Student: Which surface of the target does this binder cover?

Tutor: The target is the universal stress protein UspA from Comamonadaceae. The binder covers a largely hydrophobic strand near its C-terminus, the neighbouring loops and helix, and the charged face of another helix. Nothing here is measured in a lab: structures and outcomes alike are computed.

Student: The target sequence is: MTILVAYVPRPEGRAALDKGIEIAKRRQEPLMVVNAGPGGQQEDTSLAAGYEVERVEELLAAQGITAEFKQFVRGKSAVDEINDLVESRDISVLVIGLRRRTAVGKLILGSVAQELLMTVSCPVLCVKAAGA

The starting minibinder, 79 residues long, is: EEYIFFRLEKNEKELIKLLKKAAEEVEELFKDKPSNKAEIEKDGLIITKRDASDKDIDKTIDILNKTGKEMEEVLKRLQ

Predicted complex (target, then binder):
């Protein structure tokens, strides 16, 4: 089985990545890190820039585990790409990051995170950003 | 303070029974930590946990993966 991380270049994405690495090491399972979005002319802060892709790949190479990073920018939403992966691969857990809680203690779910929780067929682990 | 959520899709009565079994197994893992919950809602099983240990996370993943395999076997019989 494979650990899947939905990565974004923000603190919550880094929290999900770090937790996914820990879990993959502990469970001796392959890690797949995915960054996805439709692309196009809009500035999409959820897509990793080239230097960020290289940094993640270097981080993964240093971990001593079987790991890969994939970026999909091919006209499909992150939700669609992640669901395709969950359906085509044996995913033990999808790890996603969450933003800070509100003052009333509820987690703020972005639209992508909320839709993933409603649609994916594998277990989902949600983690909070470090120091948030 | 970390929040951890695990979800499984539900659509059938037999799947609801498997989700209830999983919820009971998870609640037994967390029985000494009263802030923790495993609940079945319209969208499946939701587990809320503060300060999960590495072992708690791994055991929860194992329970949910076993439940997912059982759910797949049920779905095959319904075809």

How do they meet?

Tutor: The binder's first strand lies along the target's Pro123 to Cys126. Its second helix faces the target's Arg26, Arg27 and Ser92. This design is the current lead until a variant outranks it.

Student: Could the binder mutations Glu1Pro and Leu64Ile cost it some grip?

Tutor: Yes, the predicted grip loosens, so neither is kept. The binder's Glu1 only grazes the target's Lys128, while Leu64, in the second helix, rests against the target's Pro123. Isoleucine branches nearer the backbone and may fit less well, but the variant has no reliable placement, and either mutation could be responsible.

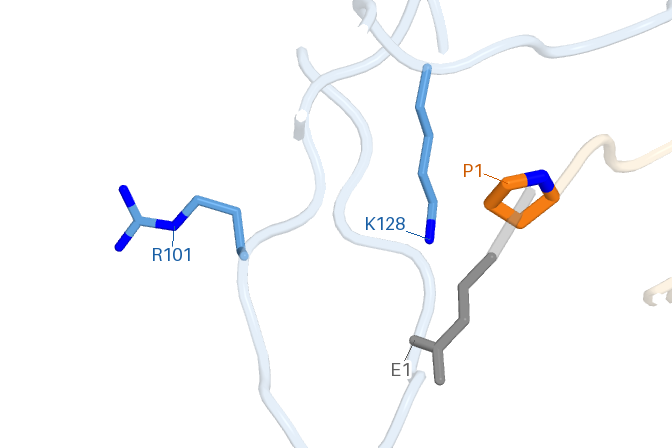
Glu1Pro is shown near the target's Arg101 and Lys128, with the old side chain gray, the new one orange and target residues blue. These views use one predicted model apiece and draw its polar contacts as dashes; the text follows the consensus of the predictions, so the two can differ.

Student: If we introduced Glu1Phe and Ile61Gln, should we expect an improvement?

Tutor: No, expect a large decline, and the current lead stays. The binder's helical Ile61 nestles against the target's Arg27 and Val93. A polar amide probably suits that spot less than a hydrocarbon does. However, the new contacts are uncertain, and Glu1Phe may contribute.

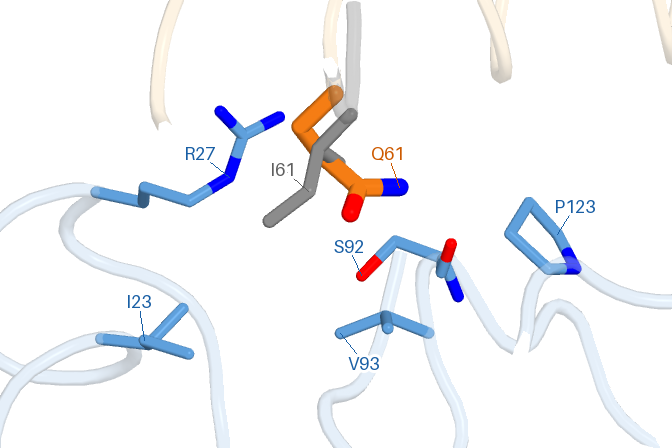
Ile61Gln is overlaid on the earlier pose, near the target's Arg27, Ser92 and Val93.

Student: Does Glu1Lys alone favour or disfavour binding?

Tutor: It favours predicted binding, and this design becomes the current lead. Lysine, like glutamate, only brushes the target's Lys128, so that contact doesn't explain the gain. Elsewhere, the binder's Arg7 gains hydrogen bonds to the backbone of the target's Thr119 and Val120, which may help. Meanwhile, the binder's Asp58 loses its packing against the target's Arg26 and its salt bridge to Arg27.

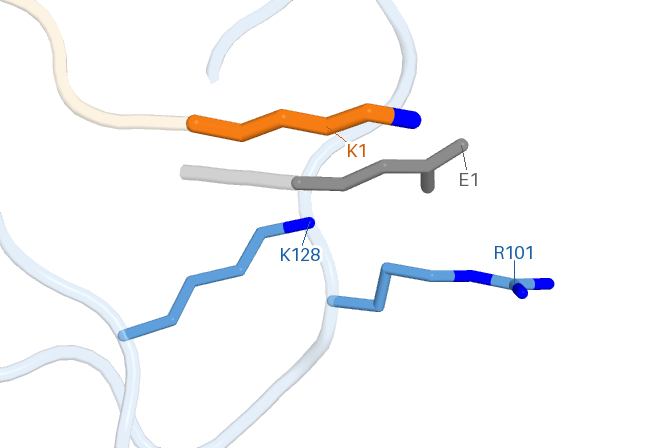
Glu1Lys is shown near the target's Arg101 and Lys128.

Student: Could Glu2Pro with Phe6Ser weaken the hold?

Tutor: Yes, the modelled hold loosens greatly, and both are dropped. On the binder's first strand, Glu2 forms a salt bridge with the target's Lys19 and touches Leu125 and Val127, while Phe6 covers the target's Cys122 and Pro123. The variant cannot be placed with confidence. Losing the charge, distorting the strand and removing the aromatic ring are all plausible causes.

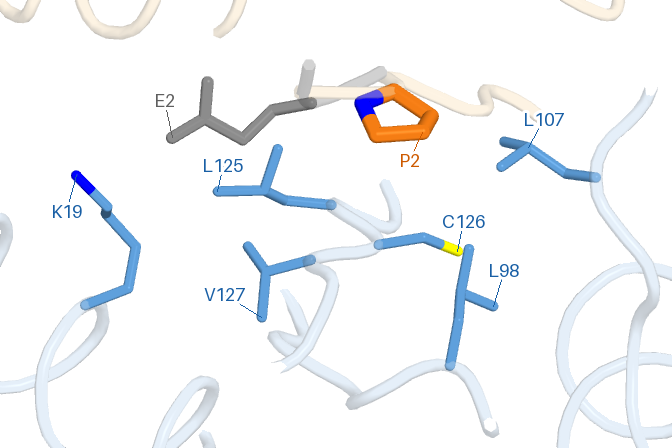
Glu2Pro is shown with the target's Lys19, Leu125 and Val127.

Student: Should we expect Ile4Ala to improve the binder?

Tutor: No, expect a decline, so isoleucine stays. The binder's Ile4, midway along that strand, leans on the target's Leu125. No dependable pose emerges for alanine, but its methyl group is probably too short to preserve that hydrophobic contact.

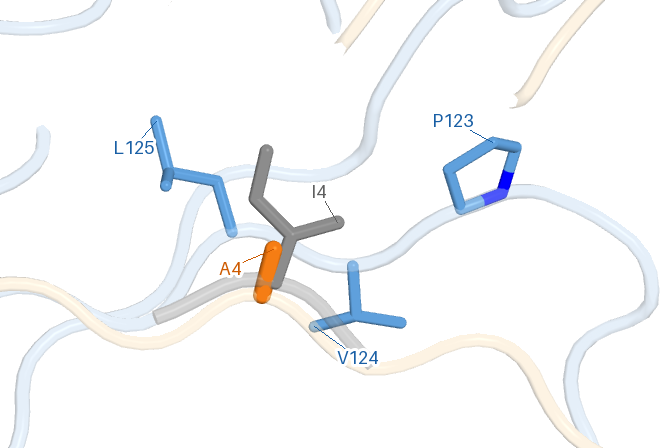
Ile4Ala is shown beside the target's Pro123, Val124 and Leu125.

Student: Do Ile46Val and Leu64Arg together favour or disfavour binding?

Tutor: They strongly disfavour it in the prediction, and neither carries forward. The binder's Ile46, on its third strand, scarcely reaches the target's Leu107, and its Leu64 meets the target's Pro123. A long, charged arginine seems a poor partner for that nonpolar ring, though the new arrangement is unresolved and the mutations cannot be separated.

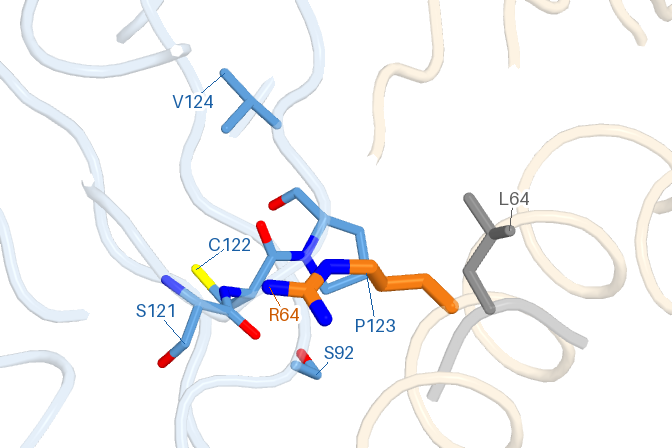
Leu64Arg is overlaid on the earlier pose, near the target's Ser92, Cys122 and Pro123.

Student: Could Arg7Met and Asp58Leu cost some grip?

Tutor: Yes, the computed grip loosens sharply, leaving the current lead in place. The binder's Arg7, on the first strand, hydrogen-bonds to the target's backbone at Met118, Thr119 and Val120. Its helical Asp58 makes a salt bridge with the target's Arg26 and a backbone hydrogen bond to Arg27. The variant's pose is uncertain, but these nonpolar side chains cannot reproduce arginine's hydrogen bonds or aspartate's charge.

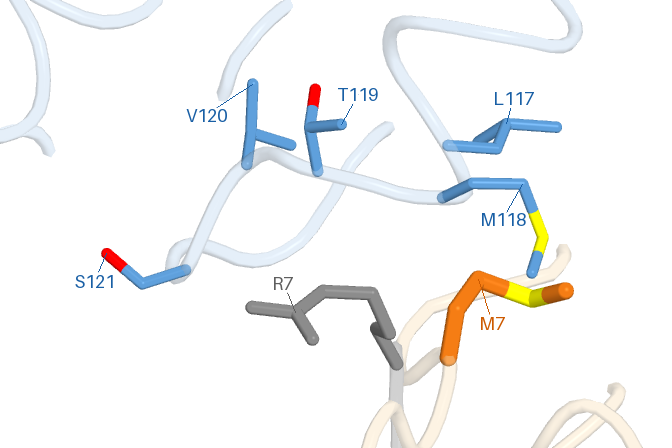
Arg7Met is overlaid on the earlier pose, beside the target's Met118, Thr119 and Val120.

Student: If we paired Arg7Met with Asp58Thr, should we expect an improvement?

Tutor: No, expect a large decline, so this pair is also set aside. Threonine is polar but has no charge to offer the target's Arg26, and again no trustworthy pose results. Since both designs contain Arg7Met, we cannot tell how much the binder's position 58 matters by itself.

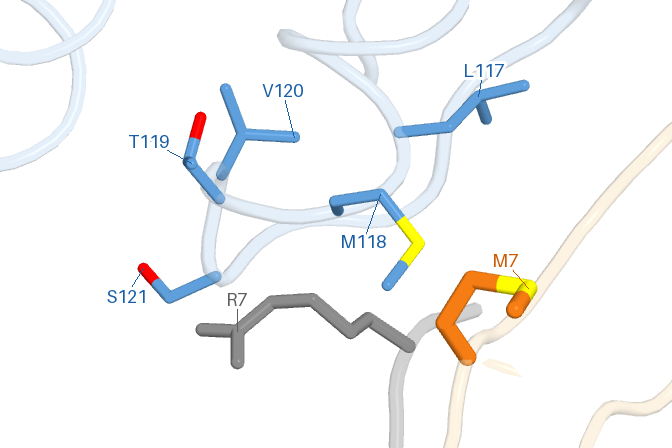
Arg7Met is shown with the target's Leu117 through Ser121.

Student: Comment on whether Ile46Leu with Leu75Ile favours or disfavours binding.

Tutor: It favours predicted binding by a large margin, and both mutations join Lys1 in the current lead. Where the binder's Ile46 skims the target's Leu107, Leu46 settles against the target's Val104, as does the binder's Tyr3. Leucine's different branching may suit this hydrophobic patch. Position 75, in the binder's second helix, has no lasting target contact with either side chain, but could act through the binder's own fold, so the credit belongs to the pair.

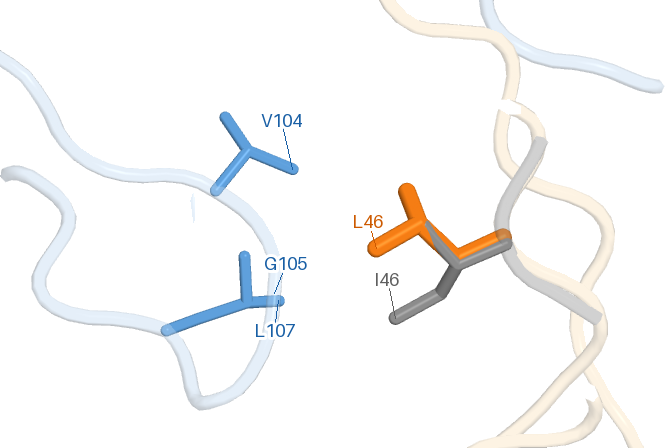
Ile46Leu is shown with the target's Val104, Gly105 and Leu107.

Student: Could Glu41His and Asn65Gln loosen the grip?

Tutor: No, the predicted grip stays about as before, and the current lead is retained. On the binder's second strand, Glu41 has marginal contact with the target's Gly105 and Lys106, and histidine makes none that persists. In the binder's helix, Gln65 still lies against the target's Met1 and Ser92 but lacks asparagine's hydrogen bond to the Ser92 backbone. The binder's Tyr3 also shifts from the target's Val104 to Leu107. The lost bond seems either dispensable or compensated.

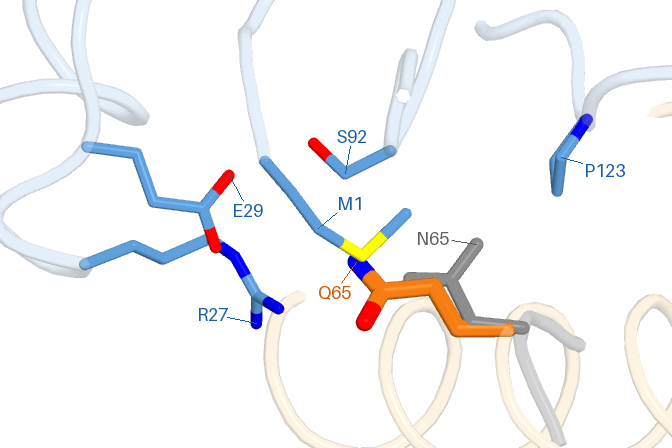
Asn65Gln is shown near the target's Met1, Arg27 and Ser92.

Student: If we introduced Ile4Pro, should the binder improve?

Tutor: No, expect a steep decline, and the mutation is rejected. As with alanine, the fit against the target's Leu125 is at stake and the binder has no clear placement. Proline also lacks a backbone NH and bends strands, which may explain why this penalty is large.

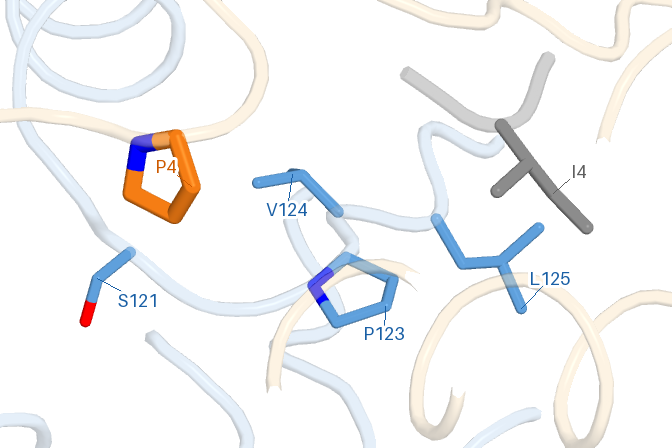
Ile4Pro is overlaid on the earlier pose, beside the target's Pro123, Val124 and Leu125.

Student: Do Phe5Trp and Phe6Ser favour or disfavour binding?

Tutor: They are predicted to disfavour it heavily, so both phenylalanines stay. The binder's Phe5 presses against the target's Leu117 and Met118, and its backbone hydrogen-bonds to that of the target's Val124. Tryptophan might crowd this site, although the new contacts are unknown. Phe6Ser, which removes the ring over the target's Pro123, appears in the earlier Glu2Pro design too, so tryptophan need not be at fault.

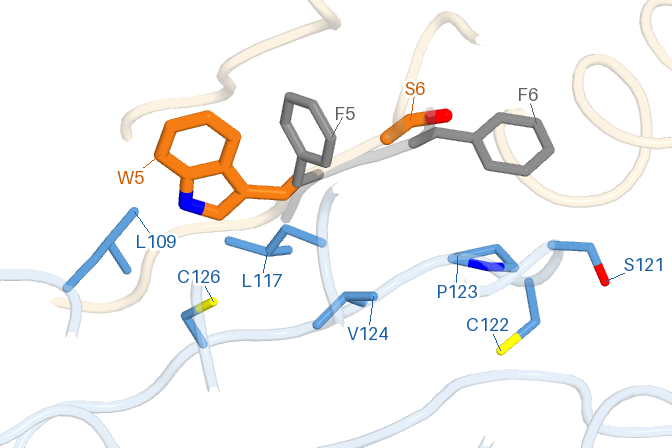
Phe5Trp and Phe6Ser are shown with the target's Leu117, Cys122, Pro123 and Val124.

Student: Could Glu2Asp and Asp58Asn cost the binder some hold?

Tutor: Yes, the expected hold is far weaker, and neither is adopted. At the binder's position 2, aspartate keeps the charge but may fall short of the target's Lys19. At its position 58, asparagine keeps the size but loses the charge that pairs with the target's Arg26. Without a reliable pose, either explanation remains an inference.

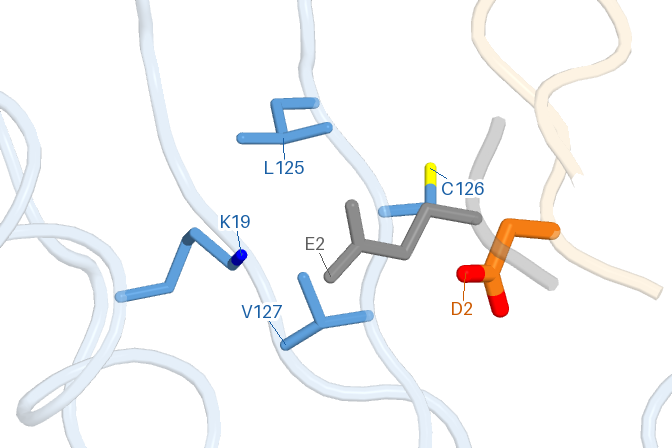
Glu2Asp is overlaid on the earlier pose, near the target's Lys19 and Val127.

Student: Should we expect improvement from Ile57Met with Asn65Asp?

Tutor: No, expect a decline, and the current lead stands. In the binder's second helix, Met57 gives up isoleucine's faint contact with the target's Arg26. Asp65 still touches the target's Met1, but loses Ser92 and sits near the target's negative Asp90. The binder's Ile61 also loses the target's Val93, and its Tyr3 moves from the target's Val104 to Leu107. Since the design with neutral Gln65 holds level without the hydrogen bond, charge repulsion is a plausible cause, though Ile57Met may share the blame.

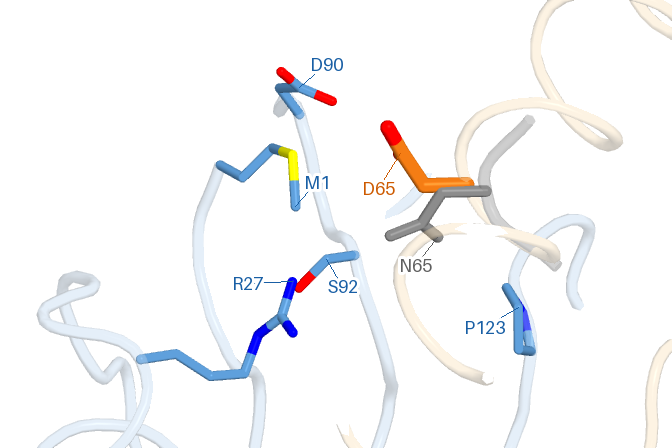
Asn65Asp is shown with the target's Met1, Asp90 and Ser92.

Student: Comment on whether Lys1Glu with Ala38Val favours or disfavours binding.

Tutor: It favours modelled binding, making this design the current lead. The binder's Lys1 has no persistent target contact by now, and the restored glutamate just grazes the target's Lys128. Neither alanine nor valine at position 38, on the binder's second strand, steadily touches the target. The binder's Tyr3 trades the target's Val104 for Leu107, but that also happens in designs that don't improve, so the contacts leave the gain unexplained. Valine's preference for strands might help, but it is never tried alone.

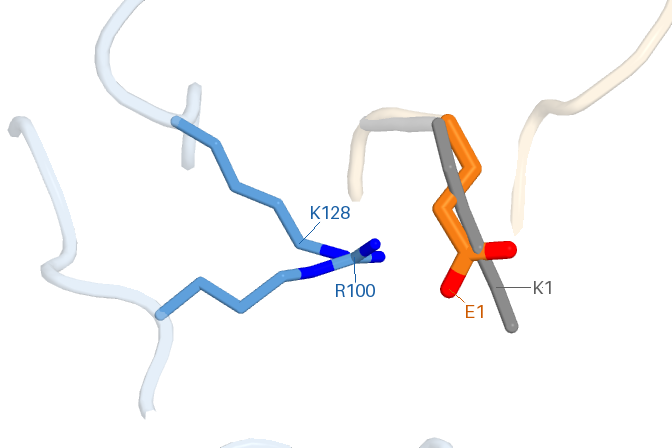
Lys1Glu is shown near the target's Arg100 and Lys128.

Student: Could Tyr3Phe and Asp43Tyr cost some grip?

Tutor: No, the computed grip stays much the same, and neither is taken up. The binder's Phe3 keeps tyrosine's contact with the target's Leu107 and its backbone hydrogen bond with Cys126, though it no longer packs against that cysteine. In a binder loop, Tyr43 meets the target's Met118 just as aspartate does. The hydroxyl of the binder's Tyr3 therefore appears unnecessary, at least in this pairing.

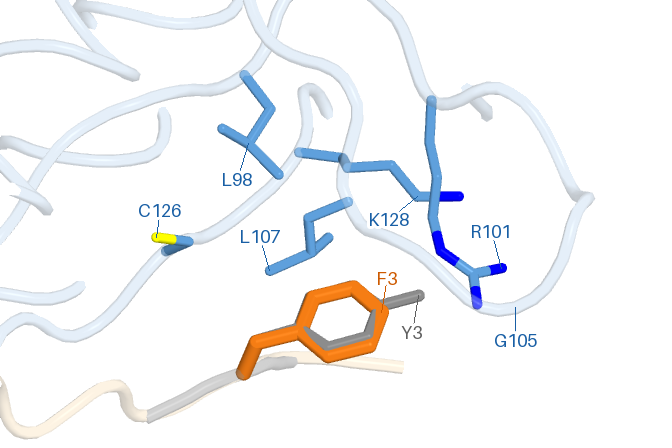
Tyr3Phe is shown with the target's Leu107, Cys126 and Lys128.

Student: Which design ranks best overall?

Tutor: The one carrying Ala38Val, Ile46Leu and Leu75Ile, with glutamate back at position 1. Its predicted binding is far better than the starting design's, and its interface is modelled with confidence.

Its sequence is: EEYIFFRLEKNEKELIKLLKKAAEEVEELFKDKPSNKVEIEKDGLLITKRDASDKDIDKTIDILNKTGKEMEEVIKRLQ

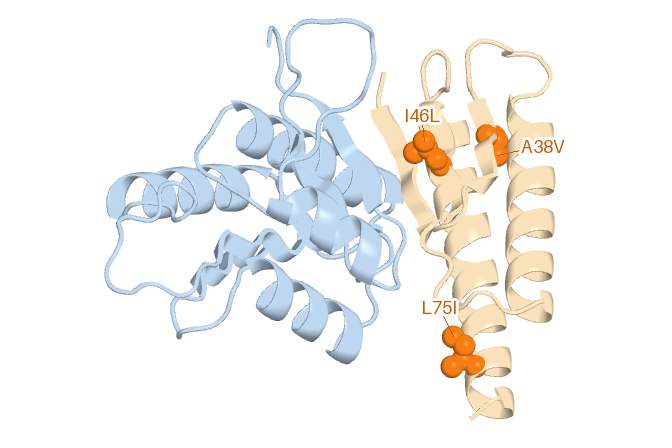
The whole final complex is shown with the target pale blue, the binder pale orange and side chains that differ from the start as orange spheres.

Student: So what does this target want from a binder?

Tutor: The predictions favour a regular strand whose backbone pairs with the target's Val124 and Cys126. That binder strand carries aromatic rings at positions 3, 5 and 6, facing the target's Leu107, Leu117 and Pro123 respectively, and isoleucine at 4 against the target's Leu125. Charged residues flank them, with Glu2 reaching the target's Lys19 and Arg7 bonding to the target's backbone at Thr119 and Val120.

On the binder's helix, they favour hydrophobic Ile61 and Leu64, a neutral amide at 65, and Asp58 facing the target's Arg26 and Arg27. The binder's Asp54 and Asp62 also pair with those arginines, though they are never varied. Leu46 with Ile75, and Val38 with Glu1, are favoured as pairs.

They argue most directly against alanine or proline at the binder's position 4. From combined mutations, they also caution against polar replacements at 6, 61 and 64, disturbing the charged side chains at 2, 7 and 58, and placing a negative charge beside the target's Asp90.